The target is a GON domain-containing protein from unclassified Euryarchaeota, or possibly one domain of it.

Target sequence: MRMSLKAVLDEREIDPVLAGVCGIYCGTCEVYRAWVAQDRERLLEIAGARGVPVDRVLCTGCRMPGNFCFVGACPIRSCAESKGLAFCADCPEFPCAKIERAVEVAPGRVAVVQNGSRIRAIGWYAWLREQDARWRCPACHAKVAARDAACRTCGTVLGIP

Starting binder: SEEAAKDFLVKLDKISKQYKLMGMSWEEIERLLRRRLIRAGHFDYIEIDSIIEEFREAYEANQ

Every structure and effect described here is a computed prediction, and no binding measurements are involved.

Does H42F reduce binding to the target? Yes, it is predicted to. The binder's loop residue 42 makes no lasting target contact as histidine or phenylalanine. Elsewhere, binder Arg34, Arg35 and Arg39 lose contacts with target Val8, Asp10 and Glu11, respectively, so the effect seems indirect. The starting binder remains the working design.

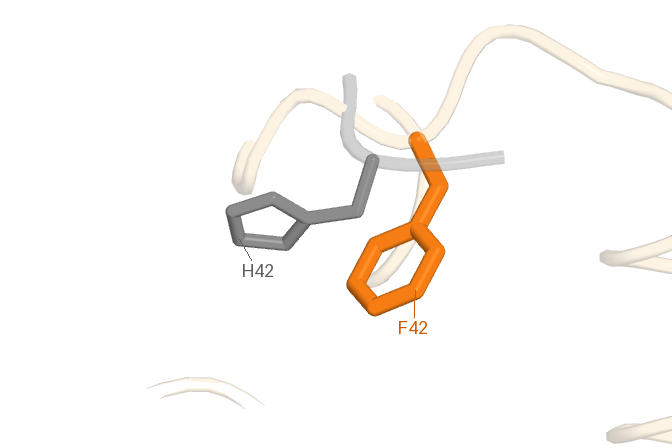
H42F, with the old side chain gray and the new one orange; target residues, blue in these close-ups, are too distant to appear. These views use one predicted model apiece and draw its polar contacts as dashes; some don't hold up in repeat predictions, and the text doesn't count them.

Do R31G, R35M and I38V impair binding? Yes, predicted binding is impaired. In the binder's second helix, Arg31 gives up its salt bridge to target Glu13, and Arg35 its hydrogen bonds to the backbone of target Asp10 and Glu13. Met35 rests against target Leu9, which Val38 no longer reaches, and the binder shifts. Losing polar anchors plausibly hurts, and the edits are dropped.

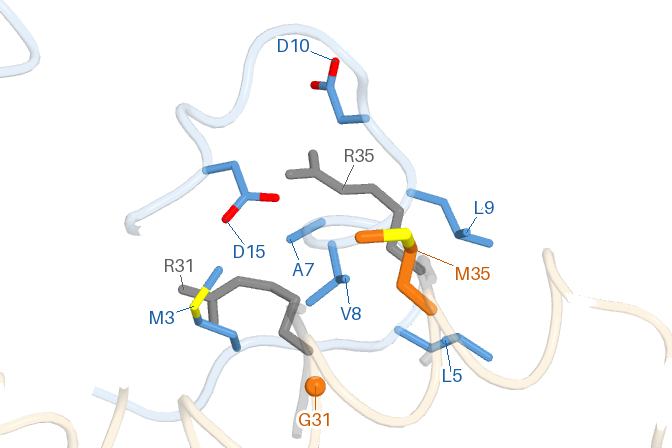
R35M and R31G near target Met3, Leu5, Leu9, Asp10 and Asp15.

Would you expect R36H, I38V and A40G to destabilise the complex? No, the complex is likely stabilised. On the second helix, binder Arg36 formed a salt bridge with target Asp15; His36 instead hydrogen-bonds to the backbone of target Arg63 and lies against Met64 and Pro65. Binder Val38 lets go of target Leu9, and Gly40 just grazes target Met64.

The binder shifts, bringing its Phe8 and Leu12 onto the Met64–Pro65 patch, while its Tyr19 leaves target Asp15 and Pro16. Better burial of that nonpolar patch may explain the gain, though no single edit can take the credit. All three enter the working design.

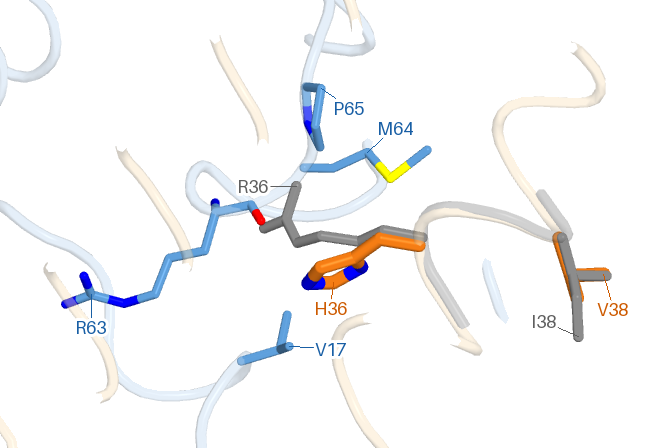
R36H and I38V with target Val17, Arg63, Met64 and Pro65, the old binder overlaid on the new pose.

If Y19F, L32Q and H36N were made, would you call the result a stronger or weaker binder? Much weaker, by prediction. Binder Phe19 keeps tyrosine's contact with target Arg63 and adds Pro16, but polar Gln32 replaces a leucine against that proline. Binder Asn36 lacks histidine's hydrogen bond to the Arg63 backbone, and Phe8 leaves target Met64. Any of these changes could contribute, and none is kept.

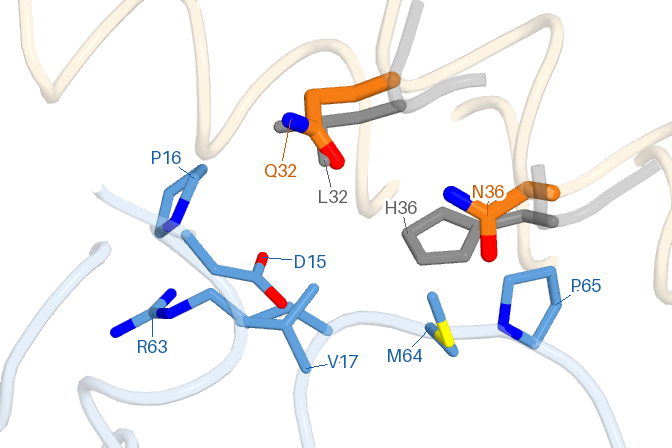
H36N and L32Q around target Asp15, Pro16, Arg63, Met64 and Pro65.

Do Q18M, Y19D and R35M reduce binding? Yes, modelled binding falls sharply, and the binder cannot be placed reliably. In the working design, first-helix residues Gln18 and Tyr19 meet target Arg63 through a hydrogen bond and ring packing, while binder Arg35 pairs with target Asp15. Methionines cannot reproduce those polar links, and aspartate offers no ring.

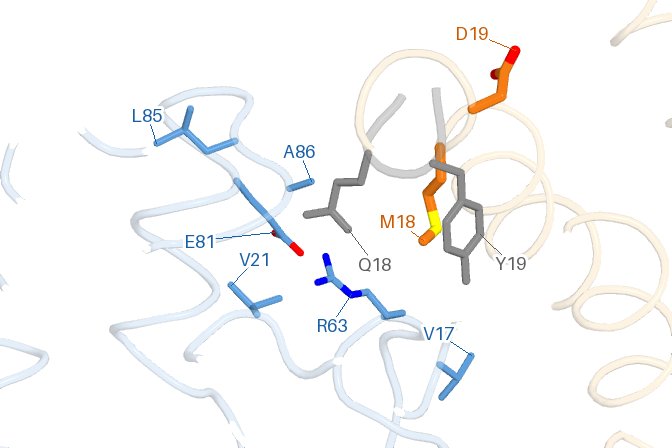
Q18M and Y19D near target Val17, Arg63, Leu85 and Ala86.

Do Y19L, M22K and R39E impair binding? Yes, severely in the prediction, which finds no dependable binding arrangement. Binder Met22 had nestled against target Ala86, Phe87 and Trp124, a greasy site that probably suits a charged lysine poorly. The candidate also removes the binder's Tyr19 ring from target Arg63 and reverses the charge of its Arg39, which only brushed target Met64.

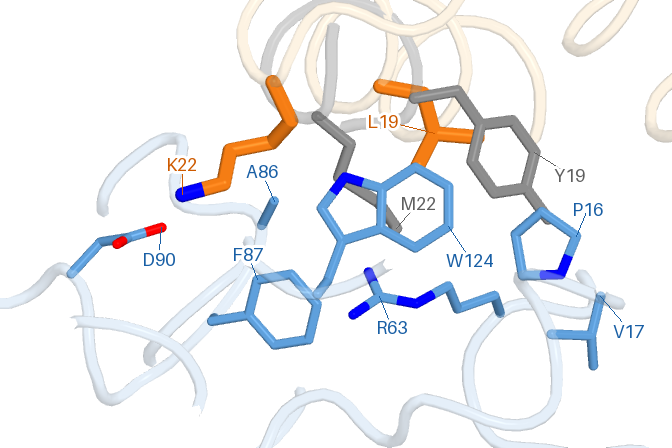
M22K and Y19L, overlaid on the earlier pose, with target Pro16, Arg63, Phe87 and Trp124.

Would you expect Q18F, L32F and R39E to destabilise the complex? Yes, it is likely destabilised greatly, and its geometry becomes uncertain. Binder Phe18 cannot make glutamine's hydrogen bond to target Arg63, and Phe32 may be too bulky for leucine's place against target Pro16. The charge reversal at binder position 39 cannot be judged separately.

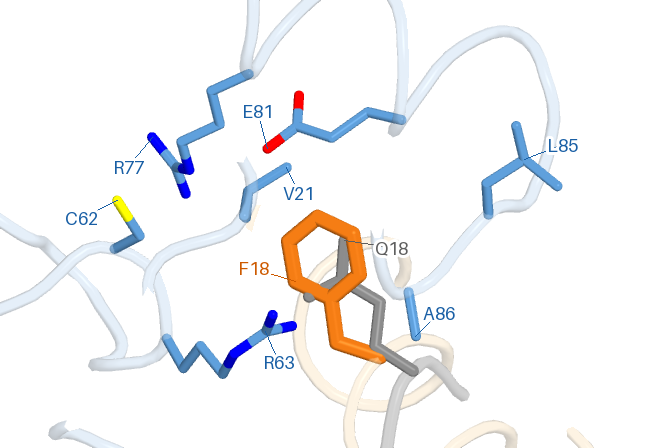
Q18F among target Val21, Arg63, Glu81, Leu85 and Ala86.

If H42F were made on the current working design, would the binder be stronger or weaker? Far weaker is the prediction, with no trustworthy placement. Binder His42 still has no persistent target contact, so the contacts do not explain this result.

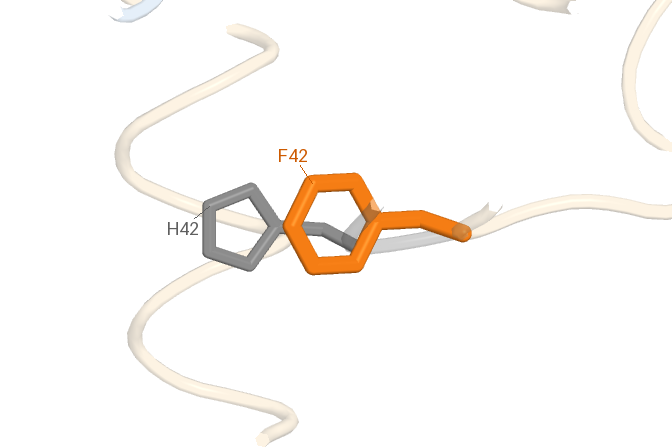
H42F, with no target residue near enough to draw.

Do Q18K, Y19F and R31T reduce binding? Yes, computed binding drops steeply, leaving the binder's position unresolved. Binder Lys18 would put a positive charge where glutamine hydrogen-bonded to target Arg63, which may cause repulsion. Binder Tyr19 also loses its hydroxyl, while Arg31 has no stable target partner to lose in this design.

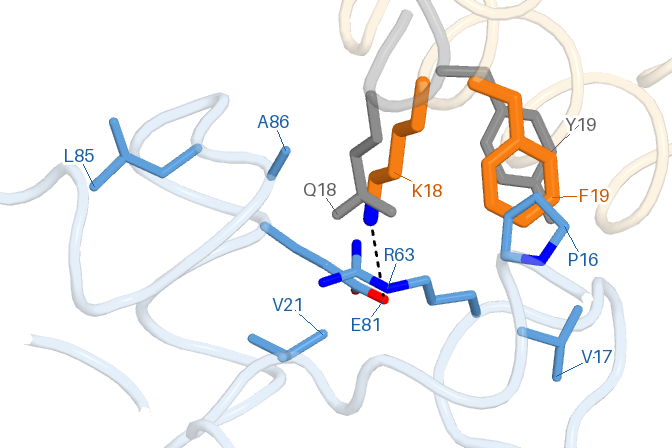
Q18K and Y19F near target Pro16, Val17, Arg63 and Ala86.

Do L21M, L32R and R35L impair binding? Yes, predicted binding is badly impaired, and no credible complex emerges. Binder Leu21 had leaned on target Leu85, and methionine is a modest change there. The likelier culprits are the charge introduced beside target Pro16 by binder Arg32 and the removal of binder Arg35's salt bridge to target Asp15.

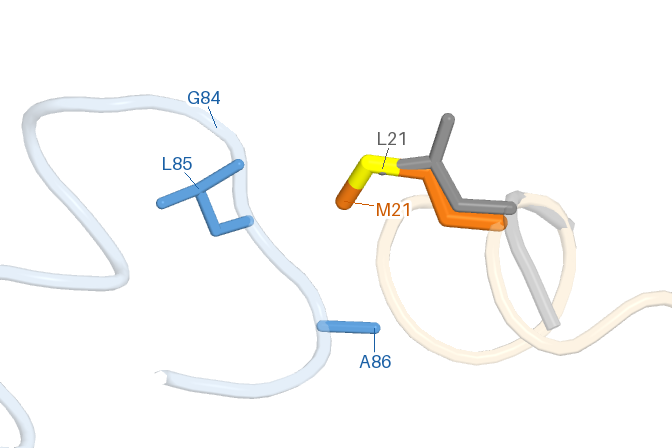
L21M beside target Gly84, Leu85 and Ala86.

Would you expect I15Y, Q18F and M22P to destabilise the complex? Yes, likely by a wide margin, with no convincing bound structure. All three lie on the binder's first helix. Tyrosine may crowd the space Ile15 filled against target Arg63, Met64 and Pro65, and Phe18 cannot hydrogen-bond to Arg63. Proline could distort the helix where Met22 touched target Trp124 and made a backbone hydrogen bond with it.

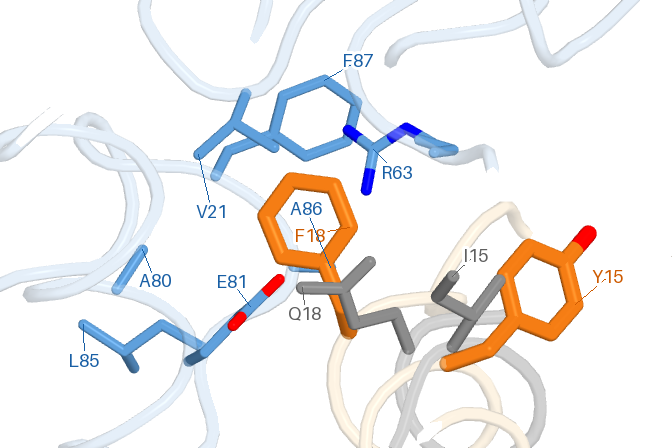
Q18F and I15Y, overlaid on the earlier pose, near target Arg63, Glu81, Leu85 and Phe87.

If F8W, Y19S and L32A were made, would you call the binder stronger or weaker? Much weaker in the model, which cannot settle on a placement. Tryptophan enlarges binder Phe8 against target Met64 and Pro65, while serine and alanine shrink the side chains that covered target Arg63 and Pro16. Both crowding and empty space are possible causes.

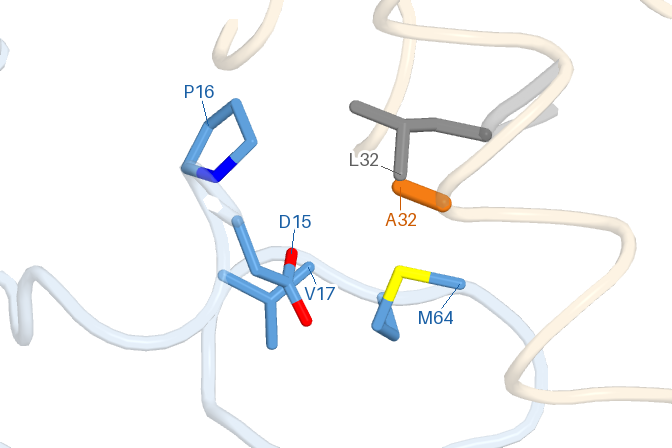
L32A near target Asp15, Pro16, Val17 and Met64.

Do K11L, R35E and R39Y reduce binding? Yes, a large reduction is predicted, and the binding mode is unclear. Binder Lys11 had rested on target Pro65, and Arg39 had skimmed Met64. The most evident problem is binder Glu35, which would replace a salt bridge to target Asp15 with a like charge.

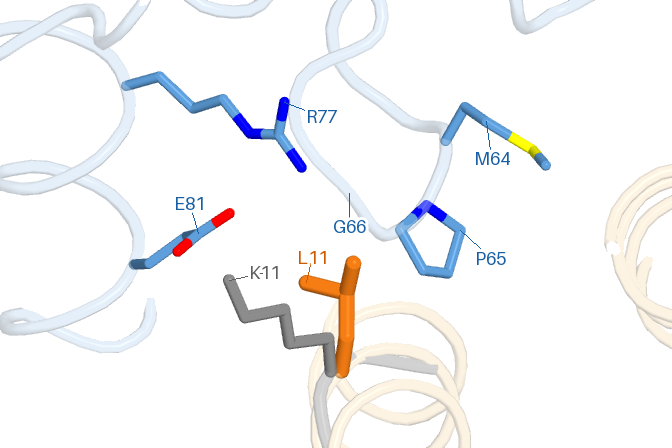
K11L, overlaid on the earlier pose, near target Met64, Pro65, Arg77 and Glu81.

Does L32S impair binding? Yes, predicted binding is strongly impaired. Binder Ser32 still touches target Pro16 and even hydrogen-bonds to Asp15, but the binder shifts. Its His36 loses the bond to the target's Arg63 backbone, its Phe8 leaves target Met64, and its Lys11 approaches the like-charged target Arg77. This lone edit suggests that leucine's nonpolar shape helps seat the whole binder, and new polar contacts do not compensate. Leu32 stays.

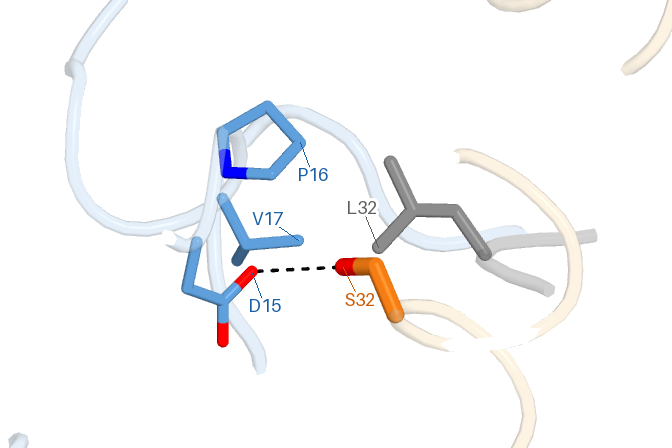
L32S with target Asp15, Pro16 and Val17.

Would you expect M24L to destabilise the complex? No, it is likely stabilised. In the loop after the binder's first helix, Leu24 keeps methionine's contacts with target Pro16 and Trp124 and also reaches Arg12. Binder Glu28 gains a salt bridge to that arginine, and Met22 now touches target Arg63. The branched, less flexible leucine may fit this corner more snugly. M24L joins the working design.

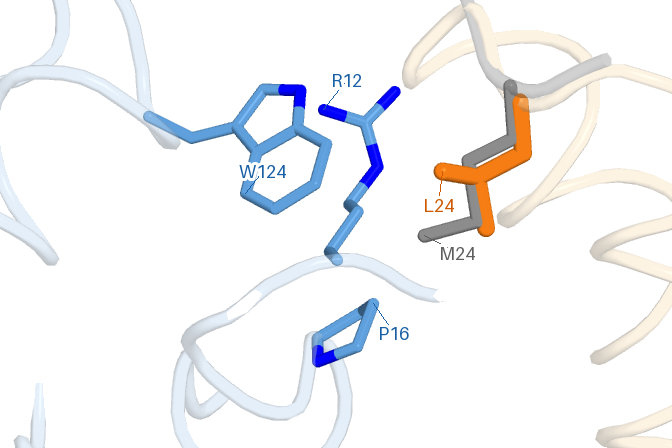
M24L among target Arg12, Pro16 and Trp124.

If F8Y, R31F and R35A were made, would the binder be stronger or weaker? Far weaker, as computed. Binder Tyr8 keeps target Pro65 but loses Met64. Binder Arg31, which by now hydrogen-bonds to the backbone of target Leu9 and Asp10, becomes a phenylalanine lying against Leu5, Lys6 and Leu9. Binder Ala35 forfeits the salt bridge to target Asp15, and Gln18 and Tyr19 lose contacts too. The added nonpolar contacts apparently cannot cover these losses, and the edits are dropped.

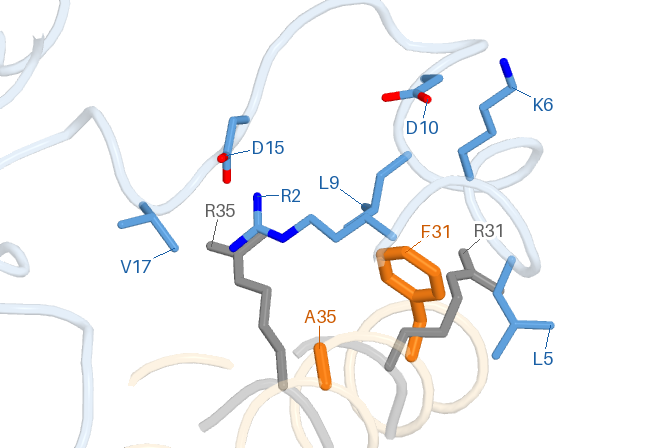
R31F and R35A near target Leu5, Lys6, Leu9, Asp10 and Asp15.

The best design carries M24L, R36H, I38V and A40G. It is predicted to bind far better than the start, with a confidently modelled interface.

Final binder: SEEAAKDFLVKLDKISKQYKLMGLSWEEIERLLRRHLVRGGHFDYIEIDSIIEEFREAYEANQ

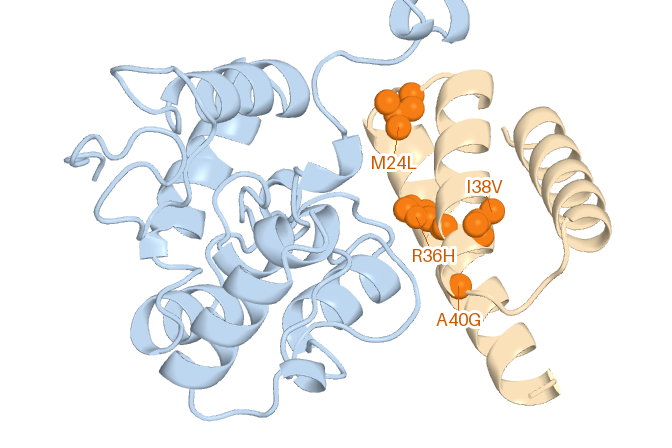
The final complex, with the target pale blue, the binder pale orange and the changed side chains as orange spheres.

The predictions favor a binder that covers the target's nonpolar patches with well-fitted side chains: Phe8, Leu12 and Ile15 around target Met64 and Pro65, Met22 against Phe87 and Trp124, and Leu24 and Leu32 against Pro16. These two leucines have the most direct support, since each position was tested alone.

Around that core, the predictions favor specific polar partners: binder Gln18 and His36 hydrogen-bonding to target Arg63, with Tyr19 alongside, Arg35 paired with target Asp15, and Glu28 with target Arg12. Most evidence for these comes from combined edits, so their individual importance is less certain. The predictions discourage a small polar residue at binder position 32, charge in the nonpolar sites, losing the positive charge at 35, and phenylalanine at 42, even though that position makes no lasting contact with the target.